Mutations in a minibinder for bacterial 2-amino-3-ketobutyrate coenzyme A ligase

Target sequence: MRQRSRPYLFSNTLAPAVAAGSIKAIELIENDTFLRDKLFENTKLFASLISDIGLEAEFKGSPIIPIMLYDEHKAVKMARLMYESGVYVVAFSYPVVPKGKARIRTQMSAALSTDDIRFVVEKFKEAKAKM

Starting binder: QHRRLSRAERRARMREFLANARDLLRRVERLPDDAPVGALVLKLRLGDERYIFNGGDSKRDARAALRAAIRYVERLLQ

Modelled complex:
């Protein structure tokens, strides 16, 4: 699914691709392999670090990493704690996913640095401790 | 390494982020409902403080993340 999931890079100073479409589109095409490799490495690192703090995540080659919490209340609470700490993530629960299979769906991006990933994982660790 | 920012520097970066995020939200709103949107991540760095909004790869998810980011940073400015 790599050809349908190209990342957009955003930061403090946003550079909307639409405003500079012809130039930005060319740059994105030229950098697609680098972005895919960075995305893969980021995803592998995130899954490994999440597992290290005792949350259930598994890298299966996809940049989408579900953090399985099973209980709907736990997933919603953890997502809220994450947002309060400055990290927006989405809890998925019934009826979007089967009852008893609630999770936080994360999606990795080539725009995240290693330091960003460690920061996000630290916030998950803090949220877990508050559960 | 991230140095501390003055109150004025923090607020200027927050205002710039908001202006850009609002513009991007308007652009996303104009996309077809099934338009592919690359994986959206919004980042705001304010010295040692860091904020990350993970928006997924659909118009719906991008719109939600942009709205969440705008609301969050508006509250920081209060």
């Amino acid at each position: 699914m790599r050809q349908r999931s190209r990342p957009y890079l955003f930061s403090n100073t946003l550079a909307p691709a639409v405003a500079a479409g012809s130039i930005k589109a060319i740059e994105l095409i030229e950098n697609d392999t680098f972005l895919r490799d960075k995305l893969f490495e980021n995803t592998k690192l995130f899954a490994s670090l999440i597992s290290d703090i005792g949350l259930e995540a598994e890298f299966k080659g996809s940049p989408i990493i579900p953090i399985m919490l099973y209980d709907e209340h736990k997933a919603v609470k953890m997502a809220r704690l994450m947002y309060e700490s400055g990290v927006y993530v989405v809890a998925f629960s019934y009826p979007v996913v089967p009852k008893g299979k609630a999770r936080i769906r994360t999606q990795m991006s080539a725009a995240l640095s290693t330091d960003d990933i460690r920061f996000v994982v630290e916030k998950f660790k803090e949220a877990k401790a508050k559960m | 390494q991230h140095r501390r920012l003055s109150r004025a520097e923090r607020r200027a970066r927050m205002r710039e982020f908001l202006a850009n995020a609002r513009d991007l939200l308007r652009r996303v709103e104009r996309l077809p409902d099934d338009a592919p949107v690359g994986a959206l991540v919004l980042k705001l760095r304010l010295g040692d403080e860091r904020y990350i909004f993970n928006g997924g790869d659909s118009k719906r998810d991008a719109r939600a993340a942009l709205r969440a980011a705008i609301r969050y940073v508006e509250r920081l400015l209060q």

All structures and binding effects described here were predicted by computation, not measured.

Mutant 1. Lys43Tyr, in the binder's first strand, likely disfavored complex formation relative to the baseline (the best design so far, here the start). Lysine had formed a salt bridge with target Asp116 and a hydrogen bond to the target's Ala111 backbone. Tyrosine hydrogen-bonded to Asp116 but could not pair with its charge, and neighboring contacts loosened as the binder shifted.

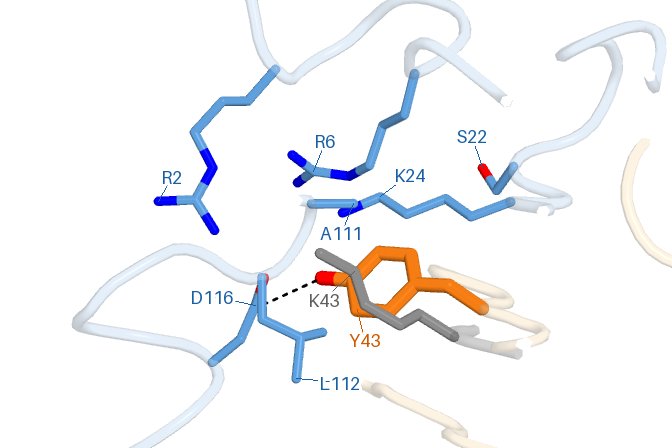
Lys43Tyr near target Ala111 and Asp116, with the old side chain gray, the new one orange and target residues blue. Each close-up shows one of several predicted models, with close polar atoms joined by dashes; the text goes by what most predictions agree on, which may be fewer bonds.

Mutant 2. With Val37Ile, predicted binding came out about equal to the baseline's. This loop valine had no lasting target contact. The larger isoleucine reached target Phe10, but the added hydrophobic contact brought no evident benefit, and the mutation was dropped.

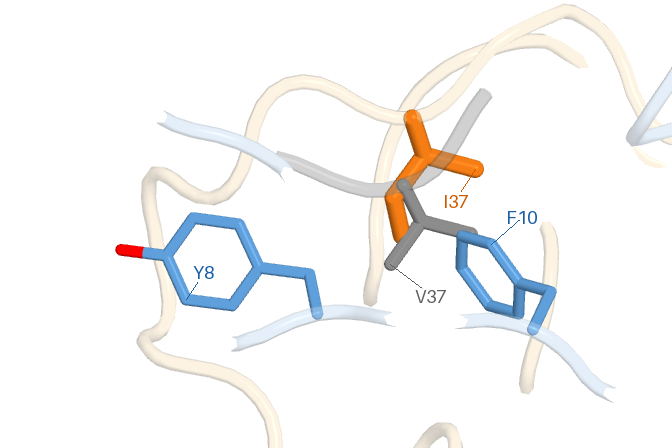
Val37Ile with target Tyr8 and Phe10.

Mutant 3. Together, Ala39Pro and Asp57Gly were predicted to leave the binder sticking about as tightly as before. Both original loop residues had rested against target Gln107, which their replacements only grazed, and glycine gave up a salt bridge with target Arg105. The two effects could not be separated, and the pair was not kept.

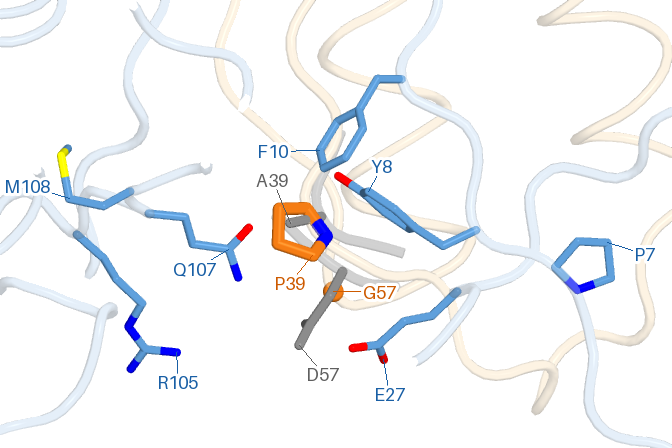
Ala39Pro and Asp57Gly with target Arg105, Gln107 and Met108.

Mutant 4. In the presence of Ala39Leu, modelled binding appeared diminished. Leucine kept alanine's contact with target Gln107 and added target Leu39 and Ser109, but the binder shifted and its Val41 lost Ser109. The extra bulk may have disturbed how the loop sat.

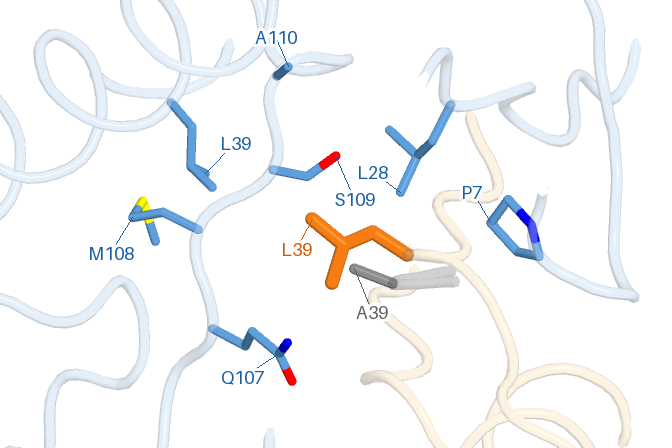
Ala39Leu with target Leu39, Gln107 and Ser109.

Mutant 5. With Phe53Leu, predicted association deteriorated sharply. The phenylalanine, in the binder's second strand, had lain against target Tyr88. The mutant could not be placed reliably on the target, suggesting that the broad aromatic ring supplied packing that leucine could not.

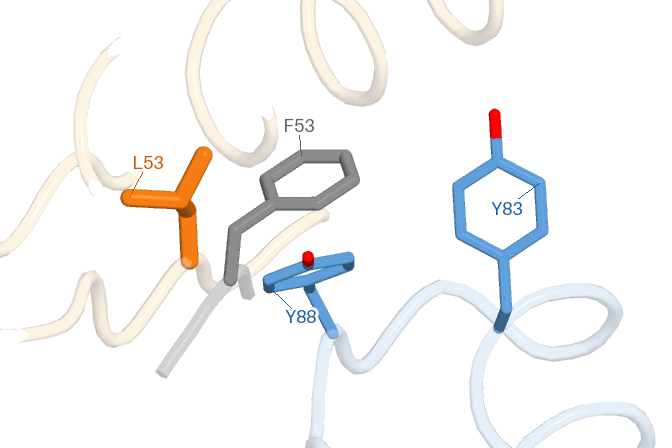
Phe53Leu with target Tyr83 and Tyr88.

Mutant 6. With Leu40Ile and Arg45Pro, computed affinity fell. Loop residue Leu40 had only brushed target Phe10, while Arg45, in the first strand, had formed a salt bridge with target Asp116. Neither replacement held a target contact. Losing the charge and putting proline in a strand were plausible costs, though neither mutation was tested alone.

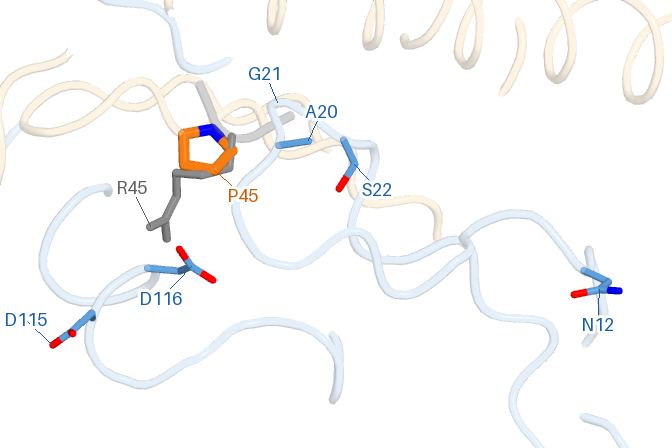
Arg45Pro near target Asp115 and Asp116.

Mutant 7. Tyr72Trp likely disfavored complex formation. From the binder's second helix, tyrosine had packed against target Tyr83 and Gly86 and hydrogen-bonded to the target's Glu84 backbone. Tryptophan kept only the Tyr83 contact, probably because its larger ring lacked a hydroxyl to reach that backbone.

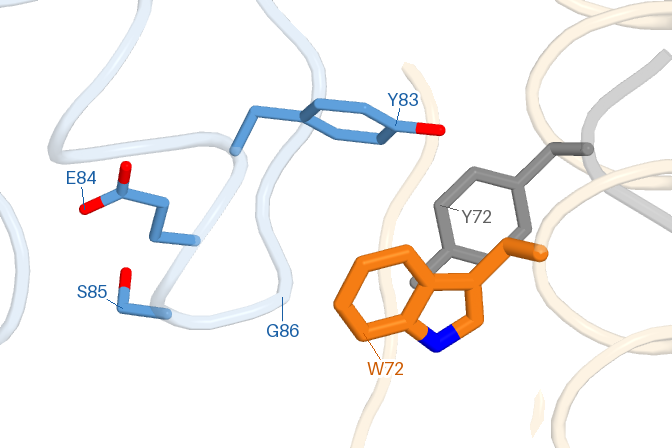
Tyr72Trp with target Tyr83, Glu84 and Gly86.

Mutant 8. With Leu44Val, predicted binding came out weaker than the baseline's. This first-strand leucine had no persistent target contact, and valine merely skimmed target Ser22. Binder Val41 lost its contact with target Ser109, so the effect may have been indirect, through the binder's own packing.

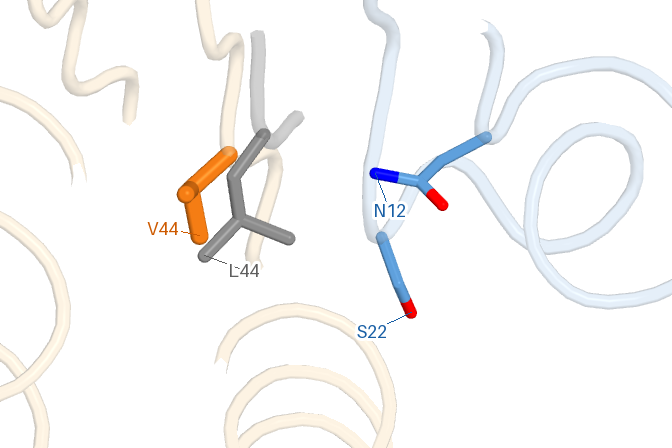
Leu44Val with target Asn12 and Ser22.

Mutant 9. Put simply, Leu42Trp was predicted to make the binder stick far less tightly. Leu42, also in the first strand, had not engaged the target consistently, and the mutant gave no trustworthy binding arrangement. Lost contacts could not explain this, although the bulky ring may have crowded the fold.

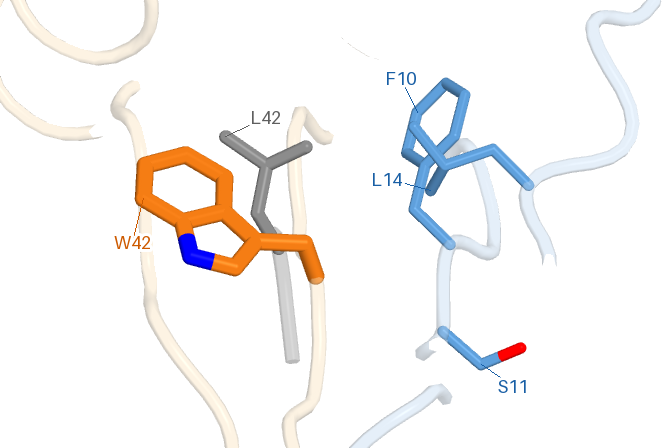
Leu42Trp laid onto the earlier design's pose, near target Phe10, Ser11 and Leu14.

Mutant 10. In the presence of Ala39Pro and Asn54Leu, modelled binding appeared greatly enhanced. Proline preserved the loop's contact with target Gln107. In the second strand, Leu54 kept the backbone pairing with target Tyr88 but traded asparagine's hydrogen bond and packing at Gln107 for hydrophobic contact with target Leu112. Binder Ile52 also reached target Val120. A fuller nonpolar patch was a plausible explanation, but neither mutation was isolated. Both entered the baseline.

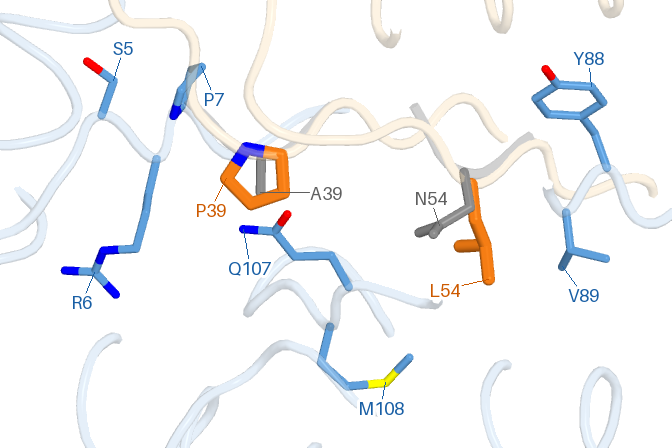
Ala39Pro and Asn54Leu with target Tyr88, Val89 and Gln107.

Mutant 11. With Gly56Asn, predicted association improved. Glycine, in the loop after the second strand, had scarcely met target Gln107. Asparagine hydrogen-bonded to both the backbone and the side chain of target Arg105, its amide apparently suiting this polar site. The mutation was carried forward.

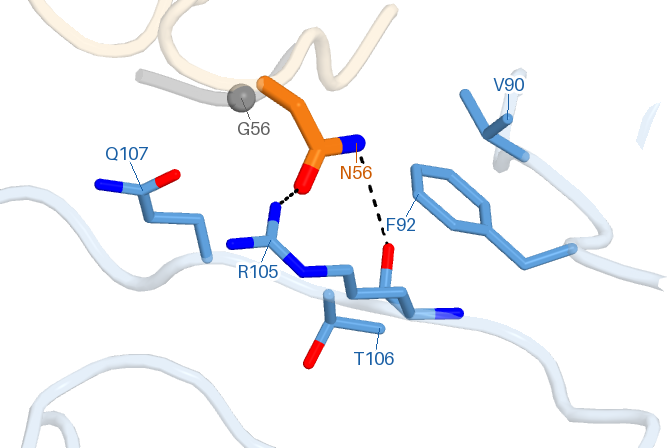
Gly56Asn with target Phe92, Arg105 and Gln107.

Mutant 12. With Asp61Gln, computed affinity rose. This second-helix aspartate had originally formed a salt bridge with target Arg105, but by now only grazed target Phe92. Glutamine lightly touched target Val90 and Phe92, while binder Asn56 settled against Phe92 and binder Asp57 lost a hydrogen bond to target Gln107. Removing a charge beside nonpolar residues may have helped. Gln61 joined the baseline.

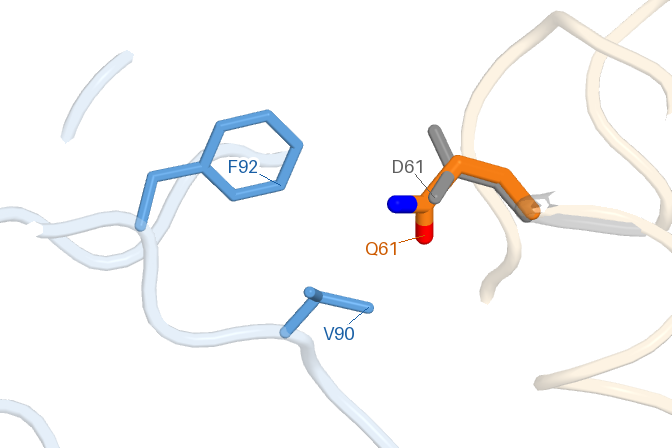
Asp61Gln with target Val90 and Phe92.

Mutant 13. Asn20Tyr likely left complex formation unaffected. In the first helix, asparagine had made only glancing contact with target Val18. Tyrosine leaned on target Ala19, and binder Asp57 regained its hydrogen bond to target Gln107. Neither brought an evident advantage, and the baseline stayed unchanged.

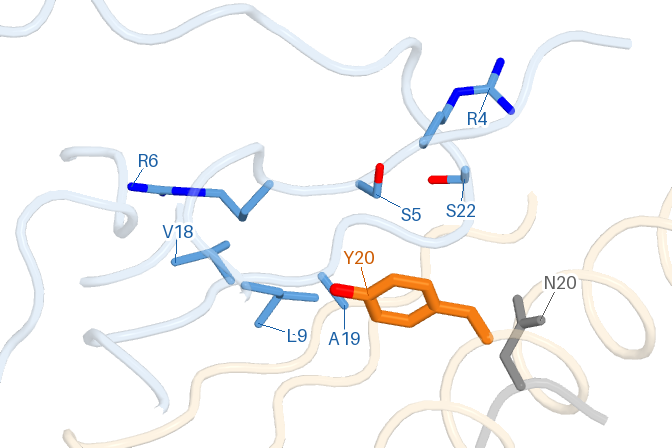
Asn20Tyr with target Val18 and Ala19.

Mutant 14. With Ile52Trp, predicted binding came out far weaker than the baseline's. This second-strand isoleucine had paired its backbone with target Gly86 and Tyr88 and fitted its side chain against target Asp116, Phe119 and Val120. No dependable complex emerged with tryptophan, which was probably too large for the space.

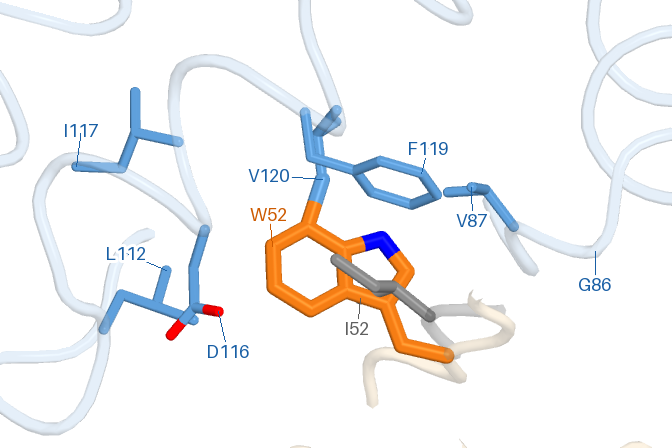
Ile52Trp with target Gly86, Asp116, Phe119 and Val120.

Mutant 15. Arg50Lys was predicted to leave the binder sticking just as before. From the second strand, arginine had formed salt bridges with target Asp115 and Asp116 and a hydrogen bond to the Asp115 backbone. Lysine lost Asp115 but kept the Asp116 bridge and the packing against target Phe119, so a long, positive side chain seemed sufficient. The baseline retained arginine.

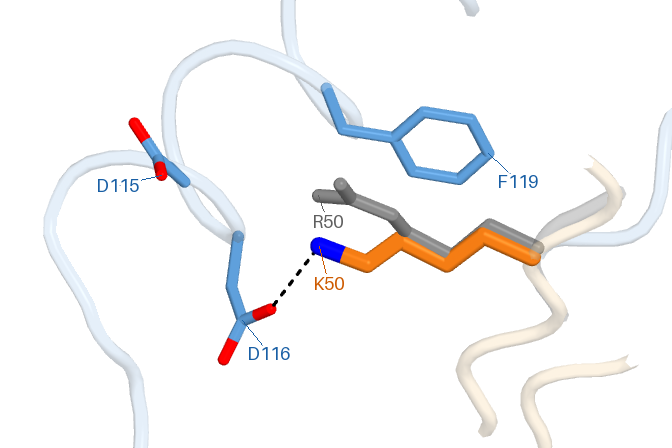
Arg50Lys with target Asp115, Asp116 and Phe119.

Mutant 16. In the presence of Leu44Gln and Tyr72Lys, modelled binding appeared greatly diminished, and the binder's placement became uncertain. The pair made a hydrophobic strand position polar and removed the tyrosine that had packed on target Tyr83 and hydrogen-bonded to the target's Glu84 and Gly86 backbones. Either mutation could have been responsible.

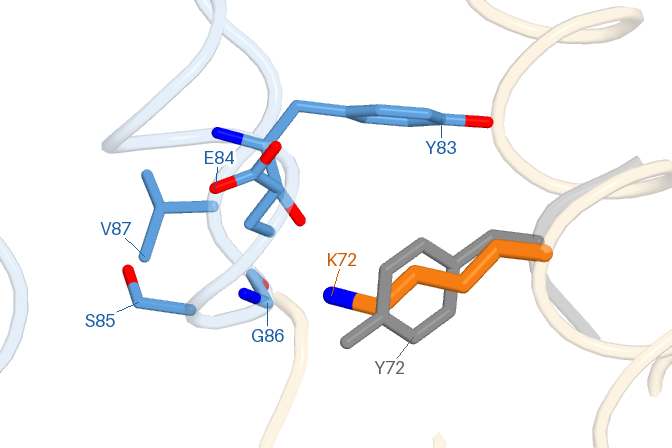
Tyr72Lys laid onto the earlier design's pose, with target Tyr83, Glu84 and Gly86.

Mutant 17. With Asp57Met, predicted association deteriorated severely, leaving no credible complex. The loop aspartate had formed a salt bridge with target Arg105 and contacted target Gln107. Since glycine had been tolerated alongside Ala39Pro in mutant 3, charge loss might not have been the whole cause. Methionine's nonpolar bulk may have fitted poorly, or the newer baseline may have relied more on aspartate.

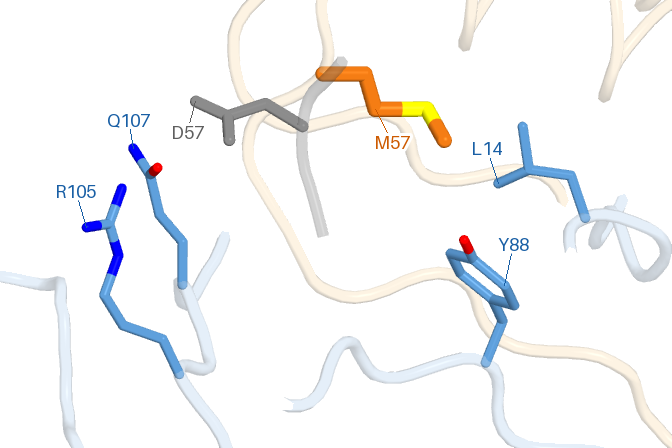
Asp57Met with target Arg105 and Gln107.

Mutant 18. With Pro39Val and Leu44Asp, computed affinity fell steeply, and no reliable arrangement was found. Proline had rested against target Gln107, whereas Leu44 had no regular target partner. A charge at position 44 may have disrupted the binder's packing, in keeping with the other replacements there, but the share due to Val39 remained unknown.

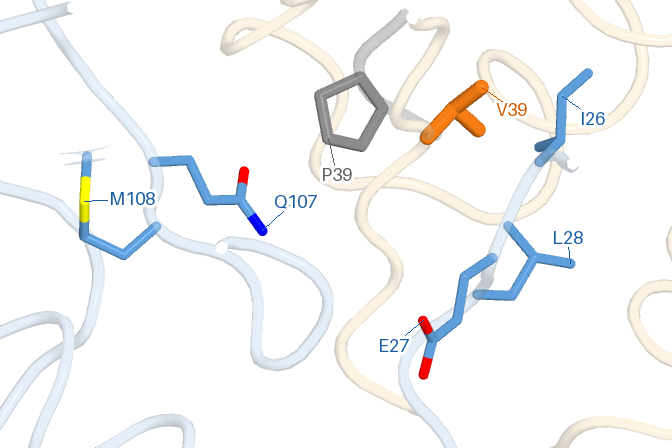
Pro39Val with target Gln107 and Met108.

The best design was mutant 12, which carried Ala39Pro, Asn54Leu, Gly56Asn and Asp61Gln. It gave a confidently modelled interface and was predicted to bind far better than the start.

Final binder: QHRRLSRAERRARMREFLANARDLLRRVERLPDDAPVGPLVLKLRLGDERYIFLGNDSKRQARAALRAAIRYVERLLQ

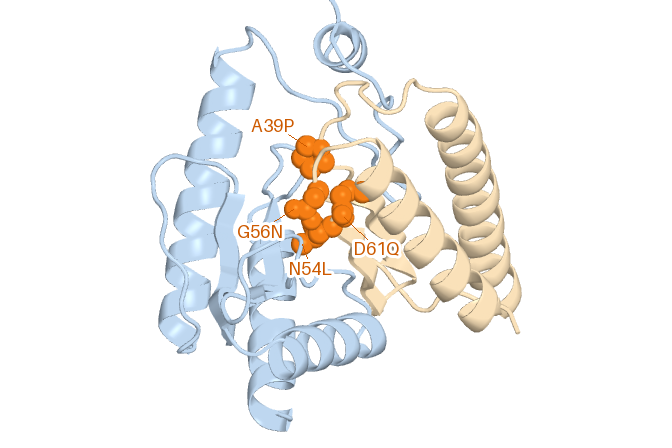
The final complex, with the target pale blue, the binder pale orange and the side chains that differ from the start as orange spheres.

Overall, the predictions favored a binder strand paired with the backbone of target Gly86 and Tyr88, with medium-sized hydrophobic residues, Ile52 and Leu54, covering target Leu112, Phe119 and Val120. Binder Phe53 supplied an aromatic ring for target Tyr88, and binder Tyr72 a ring and hydroxyl for the target's Tyr83 to Gly86 stretch. Around this center, they favored positive residues at binder positions 43 and 50 facing target Asp116, and short polar ones, Asn56 and Asp57, facing target Arg105. Neutral glutamine suited binder position 61, and compact alanine or proline suited 39.

The changes to avoid were extra bulk at binder positions 39, 42 and 52, leucine at 53, methionine at 57, and replacement of Lys43, Leu44 or Tyr72. Added peripheral contacts from binder positions 20 and 37 brought no predicted gain.